Mutants of a minibinder against 3-hydroxyacyl-[acyl-carrier-protein] dehydratase

Target, a Bacteroidota 3-hydroxyacyl-[acyl-carrier-protein] dehydratase: MSIAKDILPYIPQRPPFVMVQTLERSDDSGAATQFTVMEDNILVADGYLKEPGLVENIAQTAAARIGYICKQENKPVPVGFIGAVQQLKINRLPAVGEMLETSIHIKNQVFNATIVDGAITINGDVIASCEMRIFVAG

Starting minibinder, 77 residues: GLKEVLIQLIVALLNPLLKEAYKELLPEFKKMHPDLGERFEKAGDIARQYDKGEVSDEEYKKARDEIREIFREVDRQ

Structure prediction before any mutation:
């Protein structure tokens, strides 16, 4: 079962820019979210969620992890920057009605950067993946 | 190319933590394609105003449709 049915307290994005719906897991090693592609989504065209929607879905999963942990610990959420998206591989675009199951895994923390691997699956099939670098200010 | 820059620009539009990246990417996109860049800037401004409750649903819908069309035009190239 989801650990948060409403993602909004844990991410900075607001409608119409929200690309995650529920938080399934969040801890020091990673996070997982779910998101059903809706026809009215800003990044849907011709019945498919386009490439920037996939990137943003992974990015918002990473943001939700930090937001959830900070709220559980009653700590202010640090200001972070998504500095780079690398190794983006998209096997297919998801259609309206499909549910994205997205996970991120913390690979490394090097200096002031956190490096995550992100992957999106639909029914067990990986449709997209990337490496993402997050820099934390302050 | 043009599509990769547009993808990054859209991601930056949607993420308030990437405002500085957006300010750098938009001029780059405009240099690559001035007409699409101008259209994207106008639609993006309206989408952000909608996020803040400053424009109507109808104005947002037109901006959304414009962003979708810009992506289609780039994707076809």
């Amino acid at each position: 079962m989801s650990i948060a049915k409403d993602i909004l307290p844990y991410i900075p994005q607001r409608p119409p820019f929200v690309m995650v719906q529920t938080l399934e897991r969040s801890d020091d090693s990673g996070a997982a979210t779910q998101f059903t592609v809706m026809e009215d989504n800003i990044l849907v065209a011709d019945g498919y969620l386009k490439e920037p929607g996939l990137v943003e879905n992974i990015a918002q999963t990473a943001a939700a992890r930090i937001g959830y942990i900070c709220k559980q610990e009653n700590k202010p959420v640090p200001v972070g920057f998504i500095g780079a998206v690398q190794q983006l591989k998209i096997n297919r675009l998801p259609a309206v009605g499909e549910m994205l199951e997205t996970s991120i895994h913390i690979k490394n923390q090097v200096f002031n950067a956190t490096i995550v691997d992100g992957a999106i699956t639909i029914n067990g099939d990986v449709i997209a993946s990337c490496e993402m670098r997050i820099f934390v200010a302050g | 190319g043009l599509k990769e820059v547009l993808i990054q620009l859209i991601v930056a539009l949607l993420n308030p933590l990437l405002k500085e990246a957006y300010k750098e990417l938009l001029p780059e996109f405009k240099k690559m394609h001035p007409d699409l860049g101008e259209r994207f800037e106008k639609a993006g401004d309206i989408a952000r105003q909608y996020d803040k409750g400053e424009v109507s649903d109808e104005e947002y819908k037109k901006a959304r449709d414009e962003i979708r069309e810009i992506f289609r035009e780039v994707d076809r190239q």

The site on the target consisted largely of loops, including Pro12 to Phe17 and Glu39 to Asp46, along with a helix bearing Glu51, Pro52 and Val55 and a strand running from Gly80 to Ile82. It offered nonpolar side chains, backbone groups and several charges. All structures and binding outcomes below were computed, and none was tested by experiment. Each mutant was compared with the working design, the best sequence up to that point, which at first was the starting minibinder.

1. Alanine 47, which lay in the binder's third helix against target Phe17, was changed to isoleucine. Relative to the working design, the mutation was predicted to be detrimental to binding, and it was dropped. No reliable model of the complex emerged, perhaps because a branched side chain needed more room than the aromatic ring allowed.

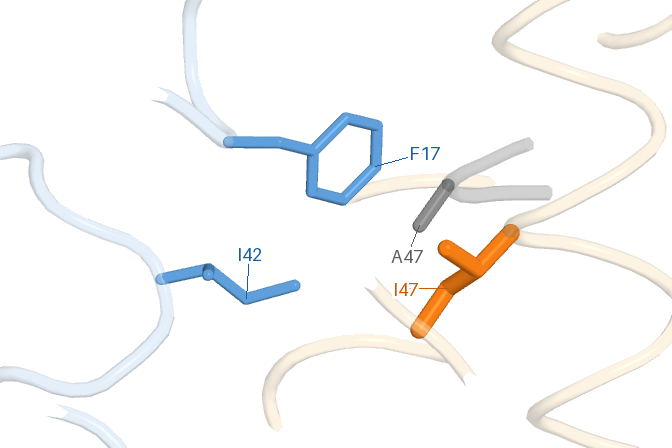
Alanine 47 to isoleucine beside target Phe17 and Ile42, with the old side chain gray, the new one orange and the target's residues blue. These views use one predicted model apiece and draw its polar contacts as dashes; only those that persist from model to model count as bonds in the text.

2. The same alanine, next to target Phe17, was changed to glutamate. Once glutamate was in the sequence, predicted affinity was much lower, and alanine stayed. The binder could not be placed with confidence. Glutamate probably added to the problem of bulk the cost of stripping water from a charge at a nonpolar surface.

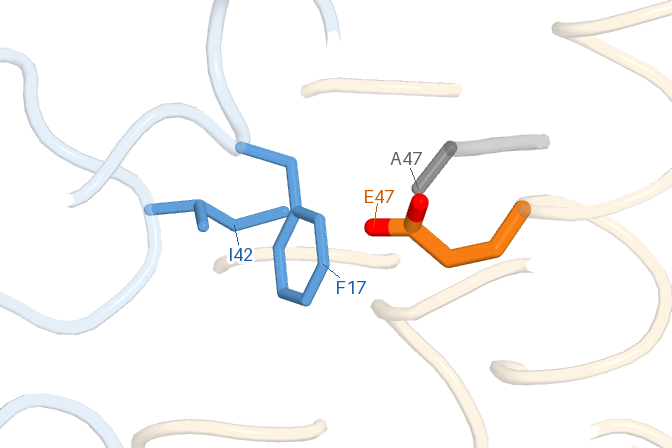
Alanine 47 to glutamate, with target Phe17 and Ile42.

3. Isoleucine 7, in the binder's first helix, rested on target Glu51 and Pro52 and was changed to glutamate. The computed consequence for complex formation was a large loss, and the mutant was set aside. Its binding geometry was uncertain, but it would plausibly have lost nonpolar contact with the proline while bringing a negative charge up to Glu51.

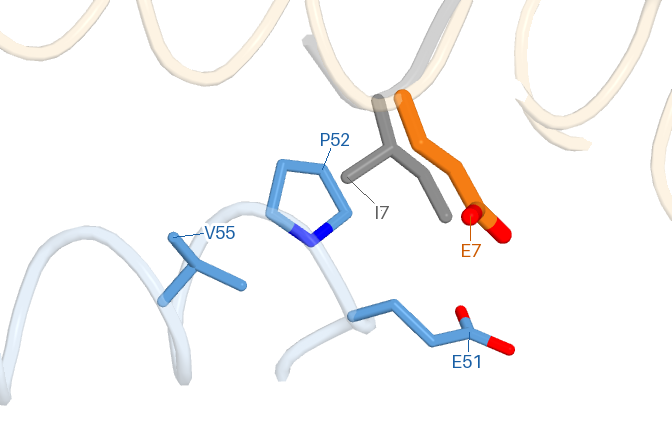
Isoleucine 7 to glutamate, overlaid on the working design's pose, with target Glu51, Pro52 and Val55.

4. Arginine 68, in the binder's fourth helix, was changed to asparagine. The arginine had touched target Ala45 and hydrogen-bonded to the backbone of Glu39, Asn41 and Val44. The mutation was predicted to destabilize the complex and was not kept. No dependable bound structure resulted. Asparagine can also donate hydrogen bonds, but it was probably too short to reach across this loop.

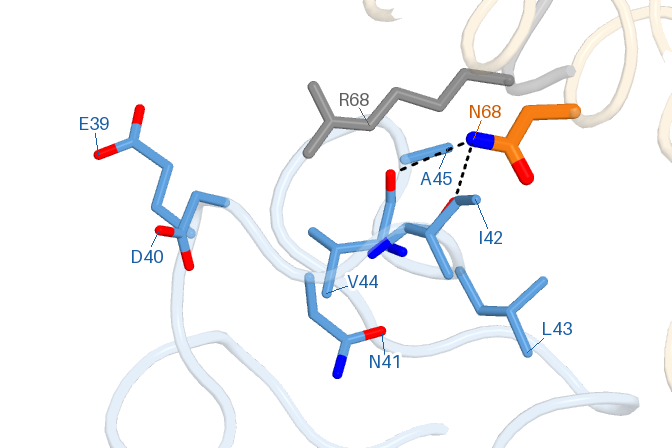
Arginine 68 to asparagine, with the target loop from Glu39 to Ala45.

5. Tyrosine 60, also in the fourth helix, lay against the target's Pro16 and was changed to valine. This was judged likely to harm binding, so tyrosine was retained. The model left the new contacts unresolved. A proline ring sits well on an aromatic face, which the short, branched valine presumably could not replace.

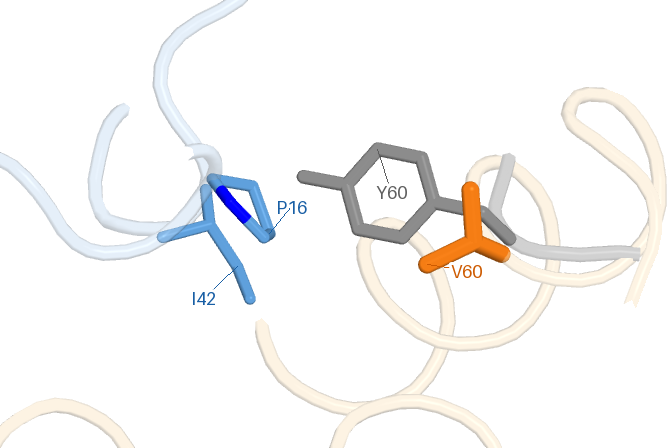
Tyrosine 60 to valine, overlaid on the working design's pose, with target Pro16 and Ile42.

6. Binder alanine 47, the neighbor of target Phe17, was changed to tyrosine. With tyrosine present, affinity was expected to be lower, and the mutant was discarded. There was no trustworthy pose to show whether the two rings met. Three larger side chains of differing chemistry had now fared worse than alanine, which suggested a limit on size.

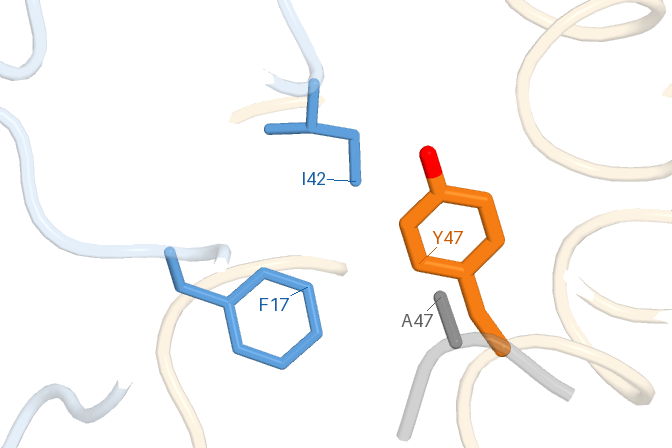
Alanine 47 to tyrosine, with target Phe17 and Ile42.

7. Phenylalanine 71, which reached from the fourth helix to target Lys50, Glu51 and Pro52, was changed to asparagine. The predicted effect on complex formation was a loss, and the working design stood. The mutant found no well-defined position on the target. A small polar amide was probably poor cover for the hydrocarbon portions of this patch.

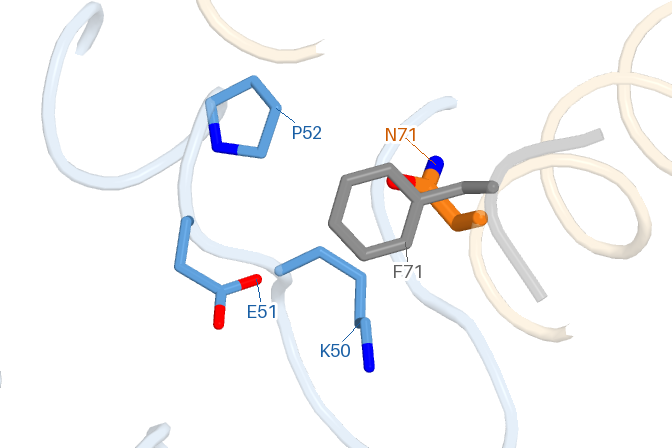
Phenylalanine 71 to asparagine, with target Lys50, Glu51 and Pro52.

8. Lysine 3, in the first helix, formed a salt bridge with target Glu51 and was changed to arginine. The mutation left the modelled stability of the complex about the same and was not adopted. Arginine kept the salt bridge, so either positive side chain appeared to serve. Binder Asp75 no longer sat close to the like charge of target Glu51, though this brought no evident benefit.

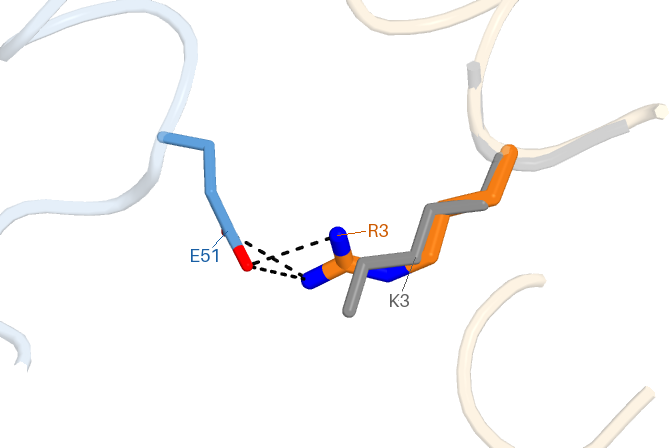
Lysine 3 to arginine, with target Glu51.

9. Arginine 64, in the fourth helix, leaned on target Ile42 and was changed to serine. The mutation was predicted to be highly detrimental to binding and was rejected. The complex could not be modelled reliably. Serine has neither the long nonpolar stem of arginine nor its charged tip, and either loss may have mattered.

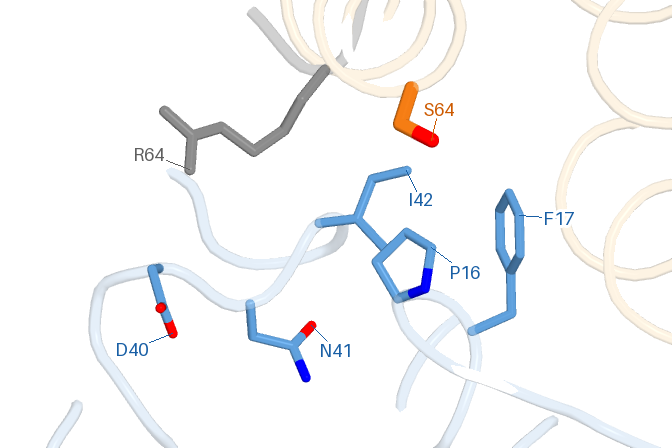
Arginine 64 to serine, with target Pro16, Phe17, Asp40, Asn41 and Ile42.

10. Leucine 17, in the loop after the binder's first helix, contacted target Pro12 and was changed to glycine. Once glycine was in place, predicted affinity was much higher, and this mutant became the working design. Glycine itself only grazed target Val79, Gly80 and Phe81, but binder Leu13 and Arg48 now met target Phe17, and binder Leu14 reached target Met19. Removing the side chain, or freeing the backbone, seemed to let other residues settle against the target.

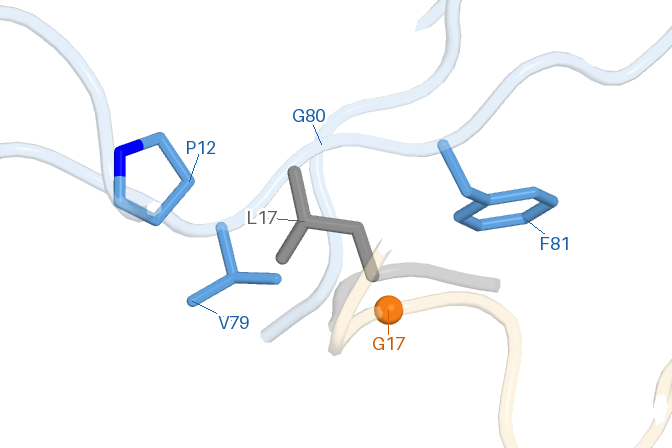
Leucine 17 to glycine, with target Pro12, Val79, Gly80 and Phe81.

11. Leucine 14, at the end of the first helix, sat among target Phe17, Met19, Leu43 and Glu56 and was changed to histidine. The computed consequence for binding was a large loss, so leucine remained. No convincing bound arrangement was found. The flat, polar imidazole probably matched neither the shape nor the mostly hydrophobic character of these surroundings.

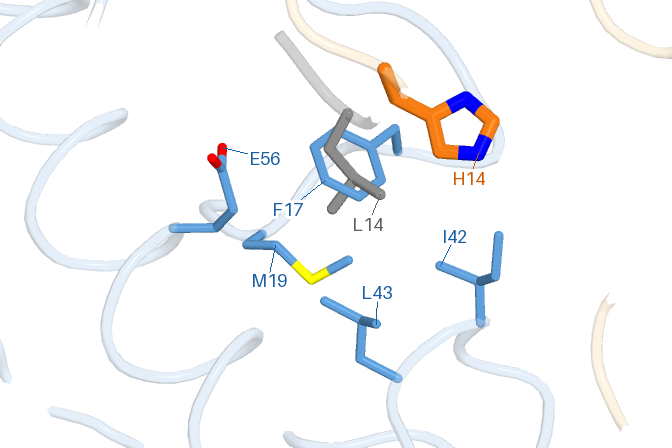
Leucine 14 to histidine, with target Phe17, Met19, Ile42, Leu43 and Glu56.

12. Leucine 18, a binder loop residue that by now lay on target Phe81, was changed to glutamate. The mutation was predicted to stabilize the complex and was carried forward alongside Gly17. Glutamate kept the contact with Phe81 and added a hydrogen bond to the backbone of target Ile82. Its methylene groups apparently preserved enough packing while its carboxylate engaged the strand.

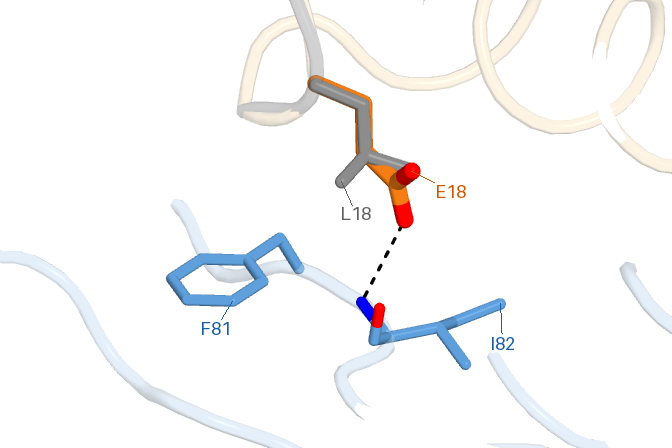
Leucine 18 to glutamate, with target Phe81 and Ile82.

13. Binder tyrosine 60, still against the target's Pro16, was changed to asparagine. Compared with the working design, this was expected to impair binding severely, and it was not kept. The binder's placement was again doubtful. As with valine, loss of the broad ring was the likely cause, and asparagine offered little nonpolar surface in its stead.

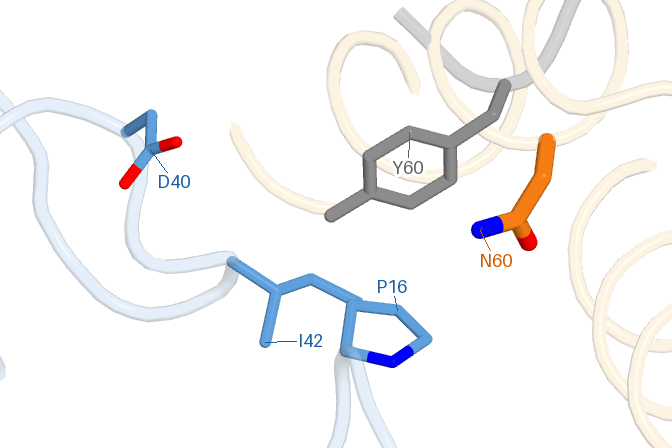
Tyrosine 60 to asparagine, with target Pro16, Asp40 and Ile42.

14. The binder's own proline 16, a loop residue touching target Pro12, Gln13 and Val79, was changed to alanine. With alanine in the sequence, computed affinity was lower, and proline was retained. Alanine made only a glancing contact with Val79. The proline ring probably supplied packing surface and may also have held the loop in shape.

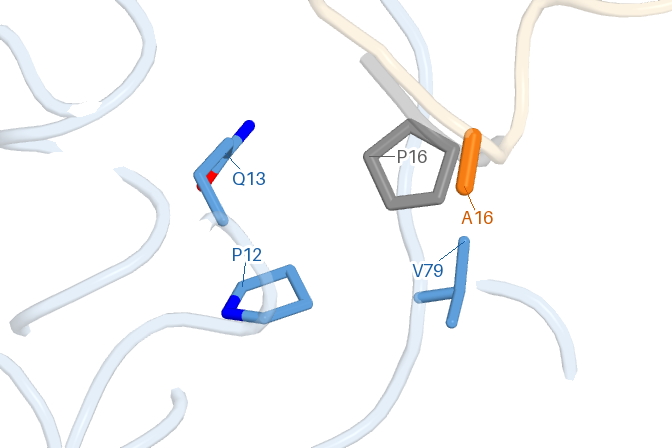
Binder proline 16 to alanine, with target Pro12, Gln13 and Val79.

15. Aspartate 75, in the fourth helix, was changed to tyrosine. In the working design it had formed a salt bridge with target Lys50 while lying near the like charge of Glu51. The predicted result for complex formation was a loss, and aspartate stayed. Tyrosine lay against both target residues and hydrogen-bonded to Glu51. Binder Arg68 gained a salt bridge to target Glu39 but lost its packing against Val44, and binder Phe71 reached target Leu43. Giving up the Lys50 salt bridge may have outweighed the gains, but the contacts did not clearly explain the result.

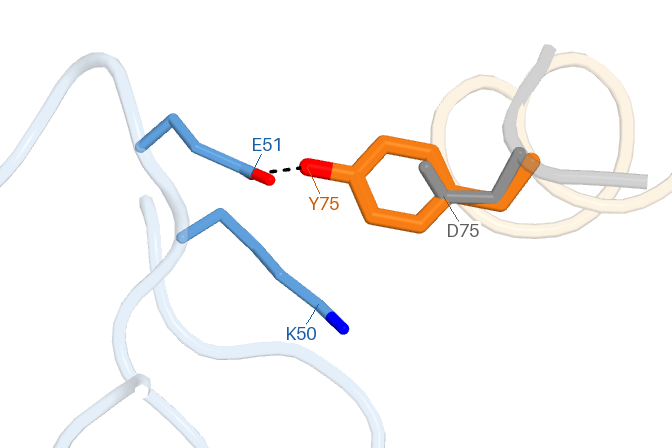
Aspartate 75 to tyrosine, with target Lys50 and Glu51.

16. Binder glycine 17, which skimmed target Val79, Gly80 and Phe81, was changed to alanine. The mutation was predicted to destabilize the complex greatly and was dropped. The new methyl group met Phe81, but binder Pro16 lost contact with target Pro12 and Gln13, as did binder Arg48 with target Phe17. Since leucine had also been far inferior to glycine, the loop probably needed a close approach or a backbone conformation that even a small side chain hindered.

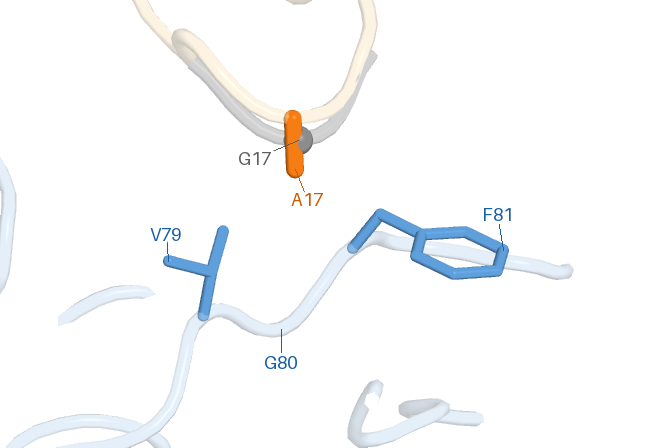
Glycine 17 to alanine, with target Val79, Gly80 and Phe81.

17. Binder arginine 64, which now hydrogen-bonded to the backbone of target Asp40 as well as touching Ile42, was changed to isoleucine. This was predicted to be strongly detrimental to binding, so arginine was kept. Isoleucine still met Ile42 but could not form the hydrogen bond. Binder Asn15 and Arg68 gained contacts with target Phe17 and Ile42, whereas binder Ile10, Val11 and Leu14 parted from target Leu43, Val55 and Met19, respectively. Taken with the serine mutant, this suggested that arginine's reach and polar tip helped to seat the binder as a whole.

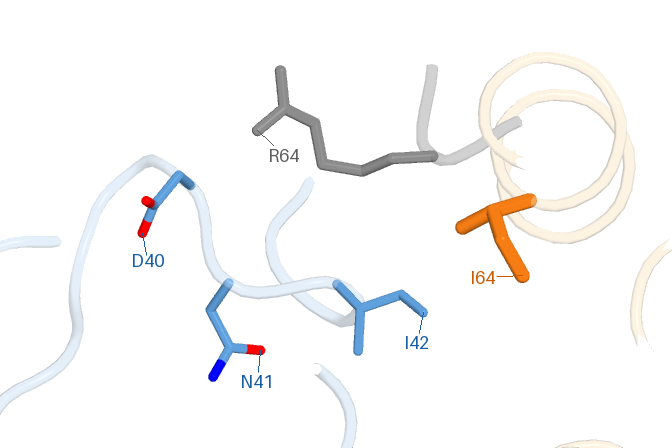
Arginine 64 to isoleucine, with target Asp40, Asn41 and Ile42.

18. Binder phenylalanine 71, lying over target Lys50, Glu51 and Pro52, was changed to methionine. Once methionine was in the sequence, predicted affinity was higher, and the mutation was adopted. Methionine kept the contact with Lys50 and exchanged the other two for target Leu43, while binder Arg68 gained a salt bridge to target Glu39. Unlike asparagine, methionine preserved a nonpolar surface, and its flexibility may have allowed a better fit than the rigid ring.

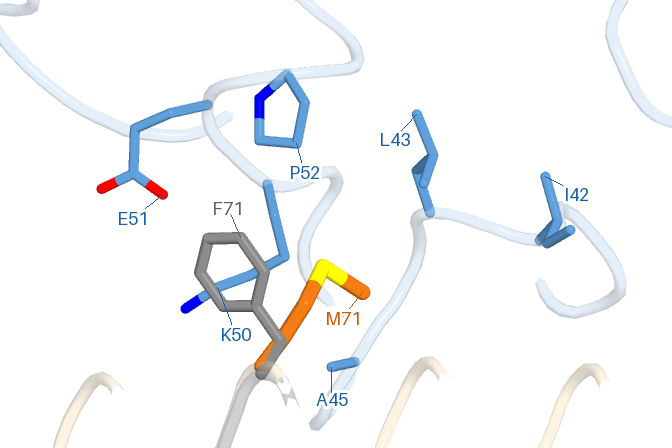
Phenylalanine 71 to methionine, with target Ile42, Leu43, Ala45, Lys50, Glu51 and Pro52.

The best design of the series combined leucine 17 to glycine, leucine 18 to glutamate and phenylalanine 71 to methionine. It was predicted to bind far better than the starting minibinder, and its interface was modelled with confidence.

Final sequence: GLKEVLIQLIVALLNPGEKEAYKELLPEFKKMHPDLGERFEKAGDIARQYDKGEVSDEEYKKARDEIREIMREVDRQ

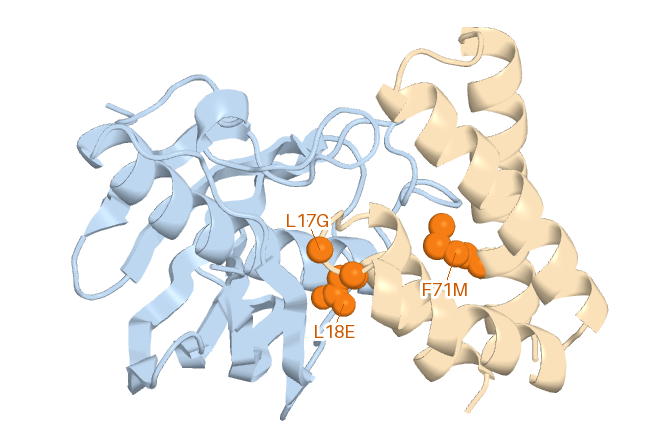
The whole final complex, with the target pale blue, the binder pale orange and the side chains that differ from the start as orange spheres.

Against this target, the predictions favored nonpolar binder side chains on the nonpolar parts of the site: Ile7 on target Pro52, Leu14 among target Phe17, Met19 and Leu43, the ring of Tyr60 on target Pro16, and a flexible Met71 beside target Leu43. They also favored long polar side chains able to reach the target's backbone, namely Arg64 and Arg68 at the loop around Asp40 and Glu18 at Ile82. Aspartate was preferred to tyrosine at binder position 75, near target Lys50, whereas lysine and arginine served about equally at position 3.

Close fit appeared to depend on alanine at binder position 47 and on proline followed by glycine at 16 and 17. The predictions argued against bulk at 47, a side chain at 17, polar replacements at 7, 14 and 71, loss of the ring at 60, and shortening of the arginine at 64 or 68.